The target is putative odorant binding protein 12 from the moth Conopomorpha sinensis. Its binding site here spans helices and loops, with nonpolar patches bordered by charged side chains.

Target sequence: MSFTDEVGRIEQGKFIEDHRVMCYIACVYRTVLVVRDGRLDRRMINSEVDLLFPRNMRTAVKNAVADCAYLQDEYDDFCEAMFYVTKCIYETDPDNFVFP

Starting minibinder, 93 residues: MDEETKEEILANILKRMILILAKPESRKNYKKSRLENFKDLKYIRGKAIMEIVDIVLEMIDEGKITVEEVDSPEYDEVLERRLQEELAKRKKQ

Here is the predicted structure of the unmutated complex.
């Protein structure tokens, strides 16, 4: 089974529970500067959303993140935290979900 | 969401990652995040965006493109062409 196929499924809303897929997600978040002190920082996320998304999508994306961010406090492992937060964001608004 | 909008957002994310990582001090966190808890880089490197990020950073370090070219929308077509040429060279090896 190709791991390449497994991370490619994230954009299709298929969240395979493989720790390497989870850490891929965490790597994307750390790279785009939305993580502070080992946590997703909502002010940093809101700033990045303004840079990355068209104006008409920004409120919906920010609201989905705000609704799901609490999940990061339920996991000690950062990769798991990022995985389940991202899955929650997808489930909140699947039609507007984008992940590299 | 239409496909054109999705591609635009993905391109914006790619450029953002590259512009951040163009600063060497920012690459420490990136390298740690990529390699932490992984035993086989083949499984991570298979996602196209992370491989593209690595290749573009190498092209910047080698002087084949500049940070200003990545940051400028007027160069998007040139950058895409150069990236495809580089990918083709690496595939032949």
């Amino acid at each position: 089974m190709s791991f390449t196929d497994e991370v490619g499924r994230i954009e299709q809303g298929k969240f395979i529970e493989d720790h390497r897929v989870m850490c891929y997600i965490a790597c994307v978040y750390r790279t785009v500067l939305v993580v502070r002190d080992g946590r997703l920082d909502r002010r940093m996320i809101n700033s990045e959303v303004d840079l990355l998304f068209p104006r008409n999508m920004r409120t919906a994306v920010k609201n989905a993140v705000a609704d799901c961010a609490y999940l990061q406090d339920e996991y000690d492992d950062f990769c798991e935290a990022m995985f389940y937060v991202t899955k929650c964001i997808y489930e909140t608004d699947p039609d507007n979900f984008v992940f590299p | 969401m239409d496909e054109e909008t999705k591609e635009e957002i993905l391109a914006n994310i790619l450029k953002r990652m590259i512009l951040i990582l163009a600063k060497p001090e920012s690459r420490k966190n990136y390298k740690k995040s990529r390699l932490e808890n992984f035993k086989d880089l083949k499984y991570i490197r298979g996602k196209a965006i992370m491989e593209i990020v690595d290749i573009v950073l190498e092209m910047i370090d080698e002087g084949k493109i500049t940070v200003e070219e990545v940051d400028s929308p007027e160069y998007d077509e040139v950058l895409e062409r150069r990236l495809q040429e580089e990918l083709a060279k690496r595939k032949k090896q």

All the structures and binding effects that follow come from computation, not measurement. Each trial alters the best design so far, called the parent.

## Trial 1: N12D

Q: Is the N12D variant predicted to bind the target worse?

A: Yes, far worse. Asn12, in the binder's first helix, rests against target Leu52 and hydrogen-bonds to its backbone. With aspartate, no reliable complex emerges. Its side chain cannot donate a hydrogen bond, and its charge may be costly to bury.

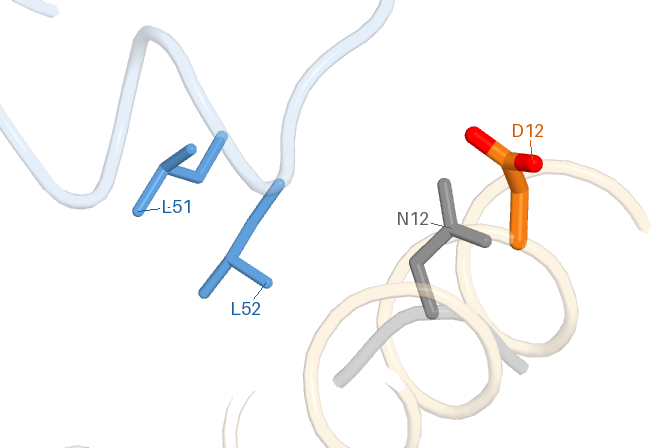
N12D beside target Leu51 and Leu52, with the old side chain gray, the new one orange and target residues blue. Dashes in these pictures mark polar contacts in a single prediction; the text counts only contacts that most of the models share.

## Trial 2: M17R

Q: Which better describes the modelled M17R variant: a stronger binder than the parent, or a weaker one?

A: A much weaker one, by prediction. Met17 in the first helix lies against target Thr31 and Val32. Arginine leaves the binder without a convincing placement, plausibly because this uncharged patch favors methionine's slim, nonpolar chain.

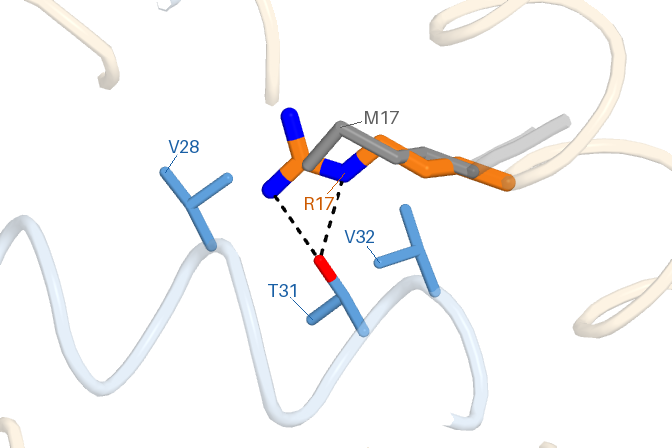
M17R with target Val28, Thr31 and Val32.

## Trial 3: K6A, L10F, Y30W

Q: With K6A, L10F and Y30W, is predicted binding tightened or loosened?

A: Loosened, by the look of it. Binder Ala6 loses lysine's salt bridge to target Glu11, and Phe10 keeps target Pro100 but loses Val98. In the second helix, Trp30 keeps target Cys27 and adds Thr31. The losses may outweigh that gain.

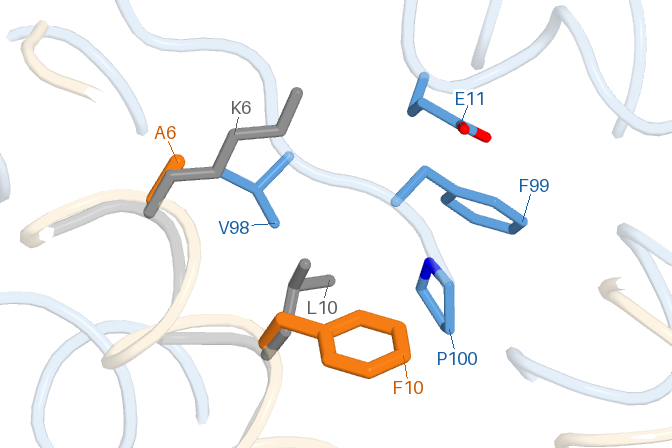
L10F and K6A near target Glu11, Val98, Phe99 and Pro100.

## Trial 4: N37Q

Q: Should we expect the N37Q variant to bind worse?

A: Yes, the prediction is worse. Asn37 in the second helix grazes target Cys23, whereas the longer glutamine finds no lasting partner. Binder Leu41 gains target Arg20, but Tyr30 loses target Cys27 and Met50 loses target Tyr24 and Cys27, suggesting that nearby packing is disturbed.

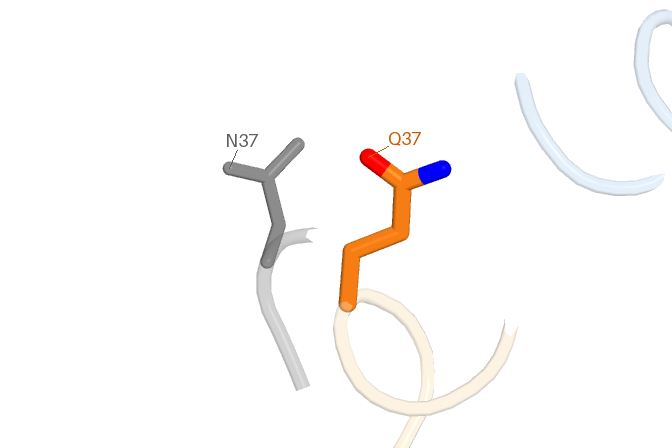
N37Q, with the old binder superimposed on the new pose.

## Trial 5: I9L, M17N, Y30V

Q: Do I9L, M17N and Y30V make a stronger predicted binder, or a weaker one?

A: A far weaker one in the model. In the parent, Ile9 nestles among target Phe53, Pro54, Met57 and Val98, Met17 meets target Thr31 and Val32, and Tyr30 covers target Cys27. Changing all three yields no dependable complex, and we cannot single out a cause.

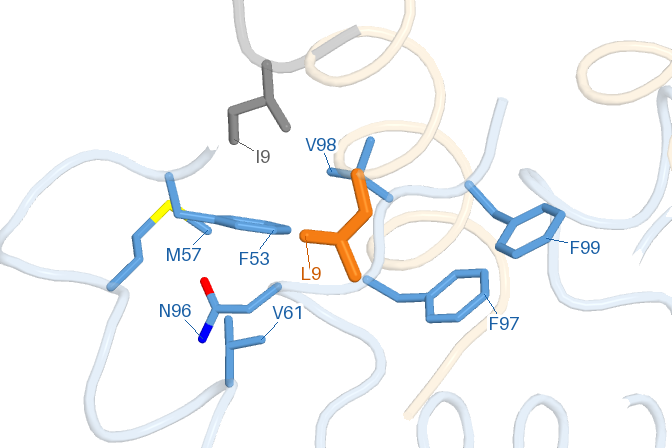
I9L overlaid on the parent's pose, near target Phe53, Met57 and Val98.

## Trial 6: I9H

Q: Does I9H tighten or loosen computed binding?

A: It appears to loosen it greatly. Binder Ile9 now changes alone, and the binder's placement becomes uncertain. Histidine's flat, polar ring probably suits the nonpolar cluster around target Phe53 less well than branched isoleucine does.

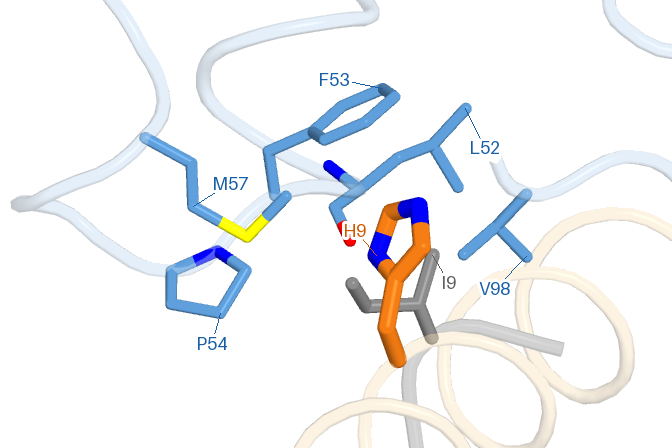
I9H among target Phe53, Pro54, Met57 and Val98.

## Trial 7: I9P, L21A, K47E

Q: Is the variant with I9P, L21A and K47E going to bind worse?

A: Yes, it is predicted to be far worse, with no credible bound arrangement. Proline may distort the first helix where Ile9 was, and alanine shortens binder Leu21, which touched target Thr31. Lys47, in the third helix, had no steady contact to lose.

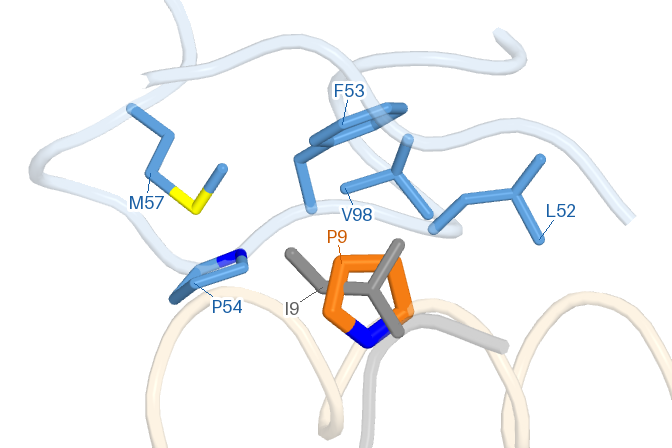
I9P with target Phe53, Pro54, Met57 and Val98.

## Trial 8: M1E, M17F, I20M

Q: Which describes the variant with M1E, M17F and I20M: stronger or weaker?

A: Much weaker, as computed. The parent's Met1 lies on target Met57, Asn96 and Val98, while its Met17 and Ile20 cover target Thr31 through Leu33. The variant has no trustworthy pose, so added charge and altered shape both remain possible causes.

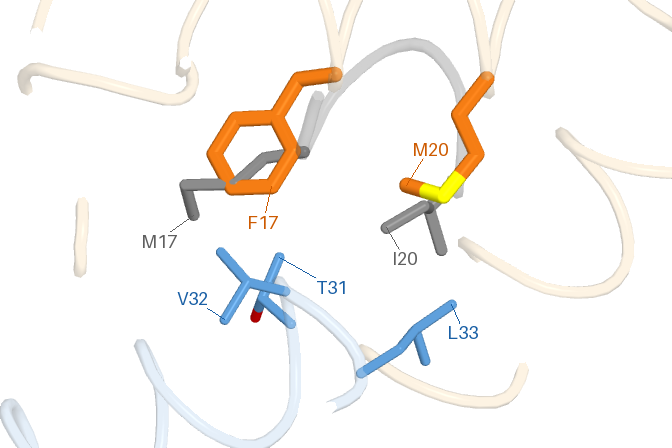
M17F and I20M beside target Thr31, Val32 and Leu33.

## Trial 9: I13F, R16E, Y43R

Q: With I13F, R16E and Y43R, is modelled binding tightened or loosened?

A: Sharply loosened, it seems, with no clear docking. In the parent, Ile13 touches target Leu52 and Pro100, Arg16 forms a salt bridge with target Glu48, and loop residue Tyr43 meets target Phe3. Reversing the charge opposite Glu48 probably hurts, though the other replacements may too.

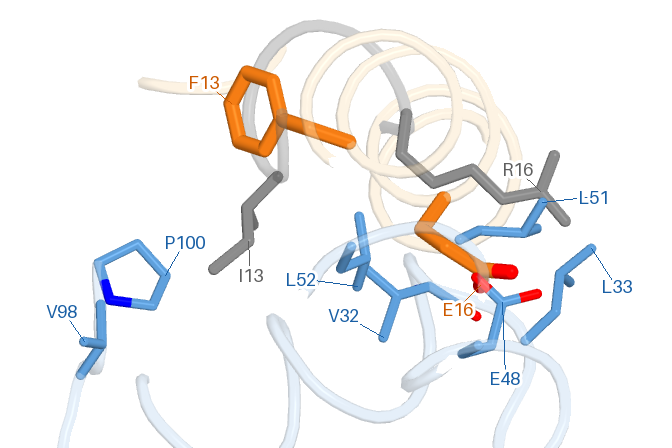
I13F and R16E overlaid on the parent's pose, near target Glu48, Leu52 and Pro100.

## Trial 10: N12V

Q: Is N12V expected to worsen binding?

A: Yes, greatly, and the predicted complex is unreliable. Valine cannot copy binder Asn12's hydrogen bond to target Leu52. Together with N12D, this suggests that a neutral amide fits here better than a charge or a branched hydrocarbon.

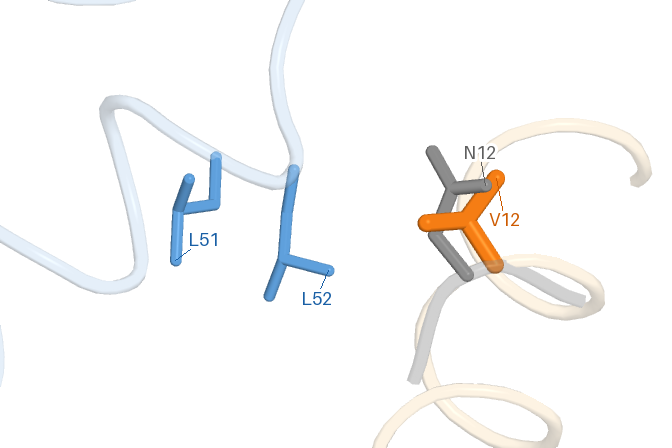
N12V beside target Leu51 and Leu52.

## Trial 11: I9M, Y30H, R34H

Q: With I9M, Y30H and R34H, do we have a stronger binder or a weaker one?

A: A far weaker one, the prediction says. Binder Met9 keeps isoleucine's partners, but His30 gives up target Cys27, which His34 only brushes. Binder Asn12 loses target Leu52 and Leu10 loses target Pro100. New contacts with target Arg20 and Glu11 apparently cannot compensate.

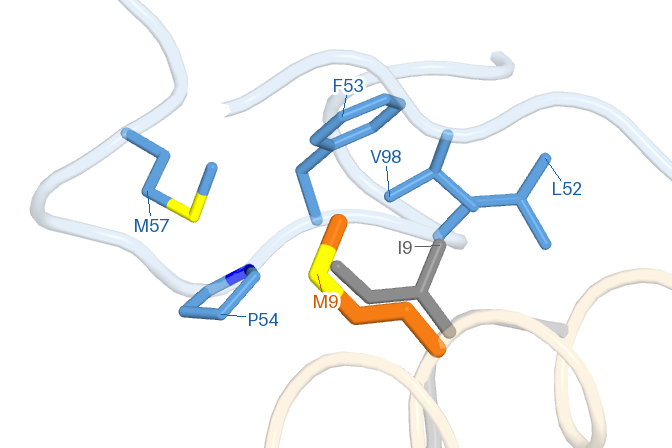
I9M among target Phe53, Pro54, Met57 and Val98.

## Trial 12: K47A

Q: With K47A, is predicted binding tightened or loosened?

A: Tightened, by the look of it, and this variant becomes the parent. Neither lysine nor alanine at this third-helix position holds a target contact. Binder Leu41 gains target Arg20, but it also did so in trials 4 and 11, so the contacts leave the improvement unexplained.

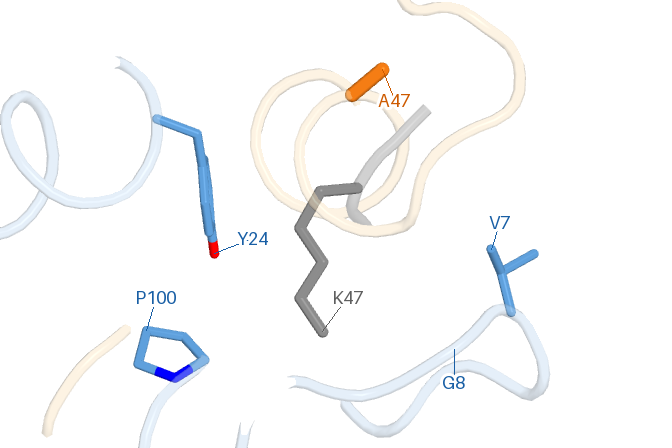
K47A with target Val7, Gly8, Tyr24 and Pro100.

## Trial 13: N37D, R45F, E80S

Q: Will the variant with N37D, R45F and E80S bind worse?

A: No, about equally in the model, and the parent stays. The pose shifts, and binder Asp37 keeps target Cys23 while adding Cys79 and a salt bridge to Arg30. Replacing binder Arg45 removes a like charge near target Arg9, but also a contact with Gly8. Binder position 80 contacts no target residue. Gains and losses may cancel.

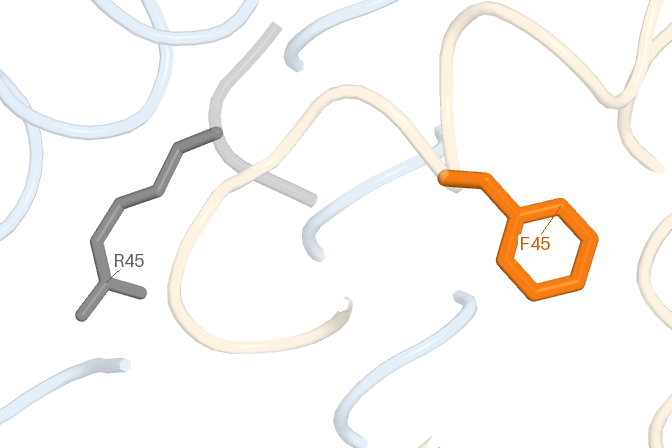
R45F, with the old binder superimposed on the new pose.

## Trial 14: M1N, K6V, I44M

Q: Is the variant with M1N, K6V and I44M stronger than the parent, or weaker?

A: Weaker, by prediction. Binder Asn1 hydrogen-bonds to target Asn96 and the Asp95 backbone, but loses methionine's contact with Val98. Binder Val6 settles against that valine, while position 44 still only skims the target. The new polar bonds may not repay the lost methionine packing.

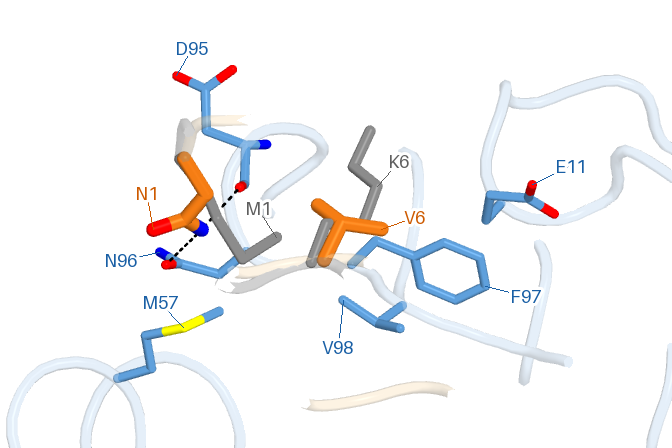
M1N and K6V near target Met57, Asp95, Asn96 and Val98.

## Trial 15: I9K, R16Q, L21P

Q: Do I9K, R16Q and L21P tighten or loosen binding?

A: Computed binding is severely loosened, with no believable pose. Lysine brings charge to binder Ile9's nonpolar seat, glutamine cannot form the salt bridge to target Glu48, and proline may disrupt the first helix. Any of these could contribute.

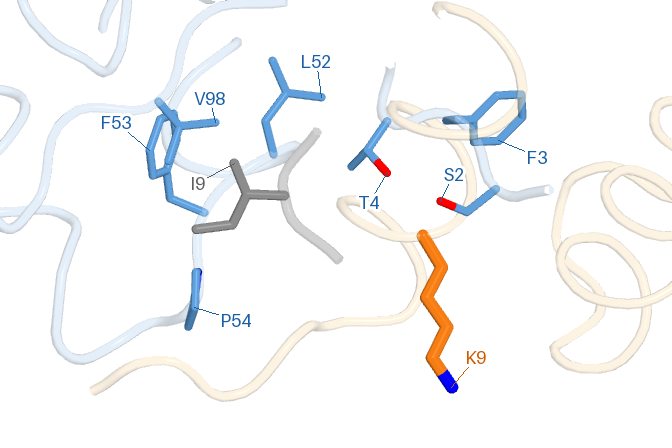
I9K overlaid on the parent's pose, near target Phe53, Pro54 and Val98.

## Trial 16: K6G, L14F, R16K

Q: Is the variant with K6G, L14F and R16K predicted to bind worse?

A: Yes, far worse, and its placement is uncertain. In this parent, Lys6 touches the target lightly and Leu14 has no steady partner. Glycine may destabilize the helix, phenylalanine may crowd it, or lysine may miss arginine's reach to target Glu48.

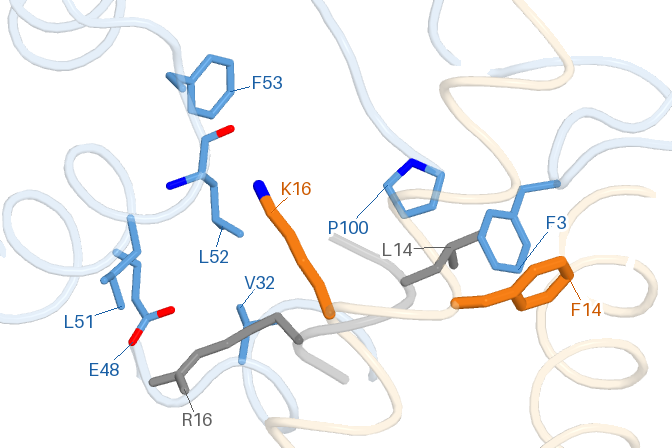
R16K and L14F overlaid on the parent's pose, near target Glu48, Leu52 and Pro100.

## Trial 17: L10Q, I44K, E80L

Q: Which better describes the variant with L10Q, I44K and E80L: a stronger binder or a weaker one?

A: A stronger one, as predicted, and all three replacements are kept. Where binder Leu10 touched target Pro100, Gln10 meets Val98 and hydrogen-bonds to the Phe99 backbone. Binder Lys44 rests on target Val7, which isoleucine only grazed, while Leu80 has no target partner. The binder's loop gains contacts with target Arg20 and Val21, although losses include its Asn12 hydrogen bond, which thus seems dispensable here. The new backbone bond may help, but no replacement is tested alone.

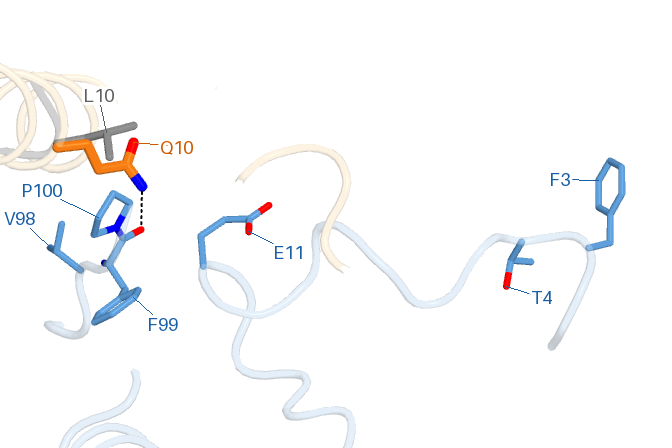
L10Q near target Val98, Phe99 and Pro100.

## What the target wants

The best design carries K47A, L10Q, I44K and E80L. It is predicted to bind far better than the start, with a confidently modelled interface.

Final sequence: MDEETKEEIQANILKRMILILAKPESRKNYKKSRLENFKDLKYKRGAAIMEIVDIVLEMIDEGKITVEEVDSPEYDEVLLRRLQEELAKRKKQ

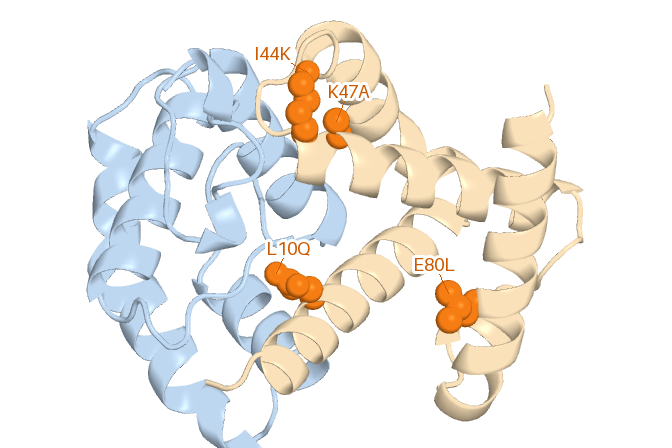
The final complex, with the target pale blue, the binder pale orange and side chains changed from the start as orange spheres.

The predictions favor a first helix with nonpolar Ile9 against the target's Phe53 cluster, methionine at 17 beside target Thr31, and a neutral amide at 12. Single replacements support these choices, and also alanine over lysine at binder position 47.

Combined replacements suggest, less firmly, keeping the binder's nonpolar Met1, Ile13, Ile20 and Leu21, its Arg16 opposite target Glu48, and a hydrogen-bonding side chain at 10. In the final model, binder Phe38, Leu41 and Tyr43 pack around target Tyr24, while binder Asp40, Lys42 and Arg45 pair with target Arg20, Asp18 and Glu11, respectively.

The predictions argue against charge at binder positions 12 and 17, valine at 12, polar side chains at 9 and, more tentatively, proline or glycine within the first helix.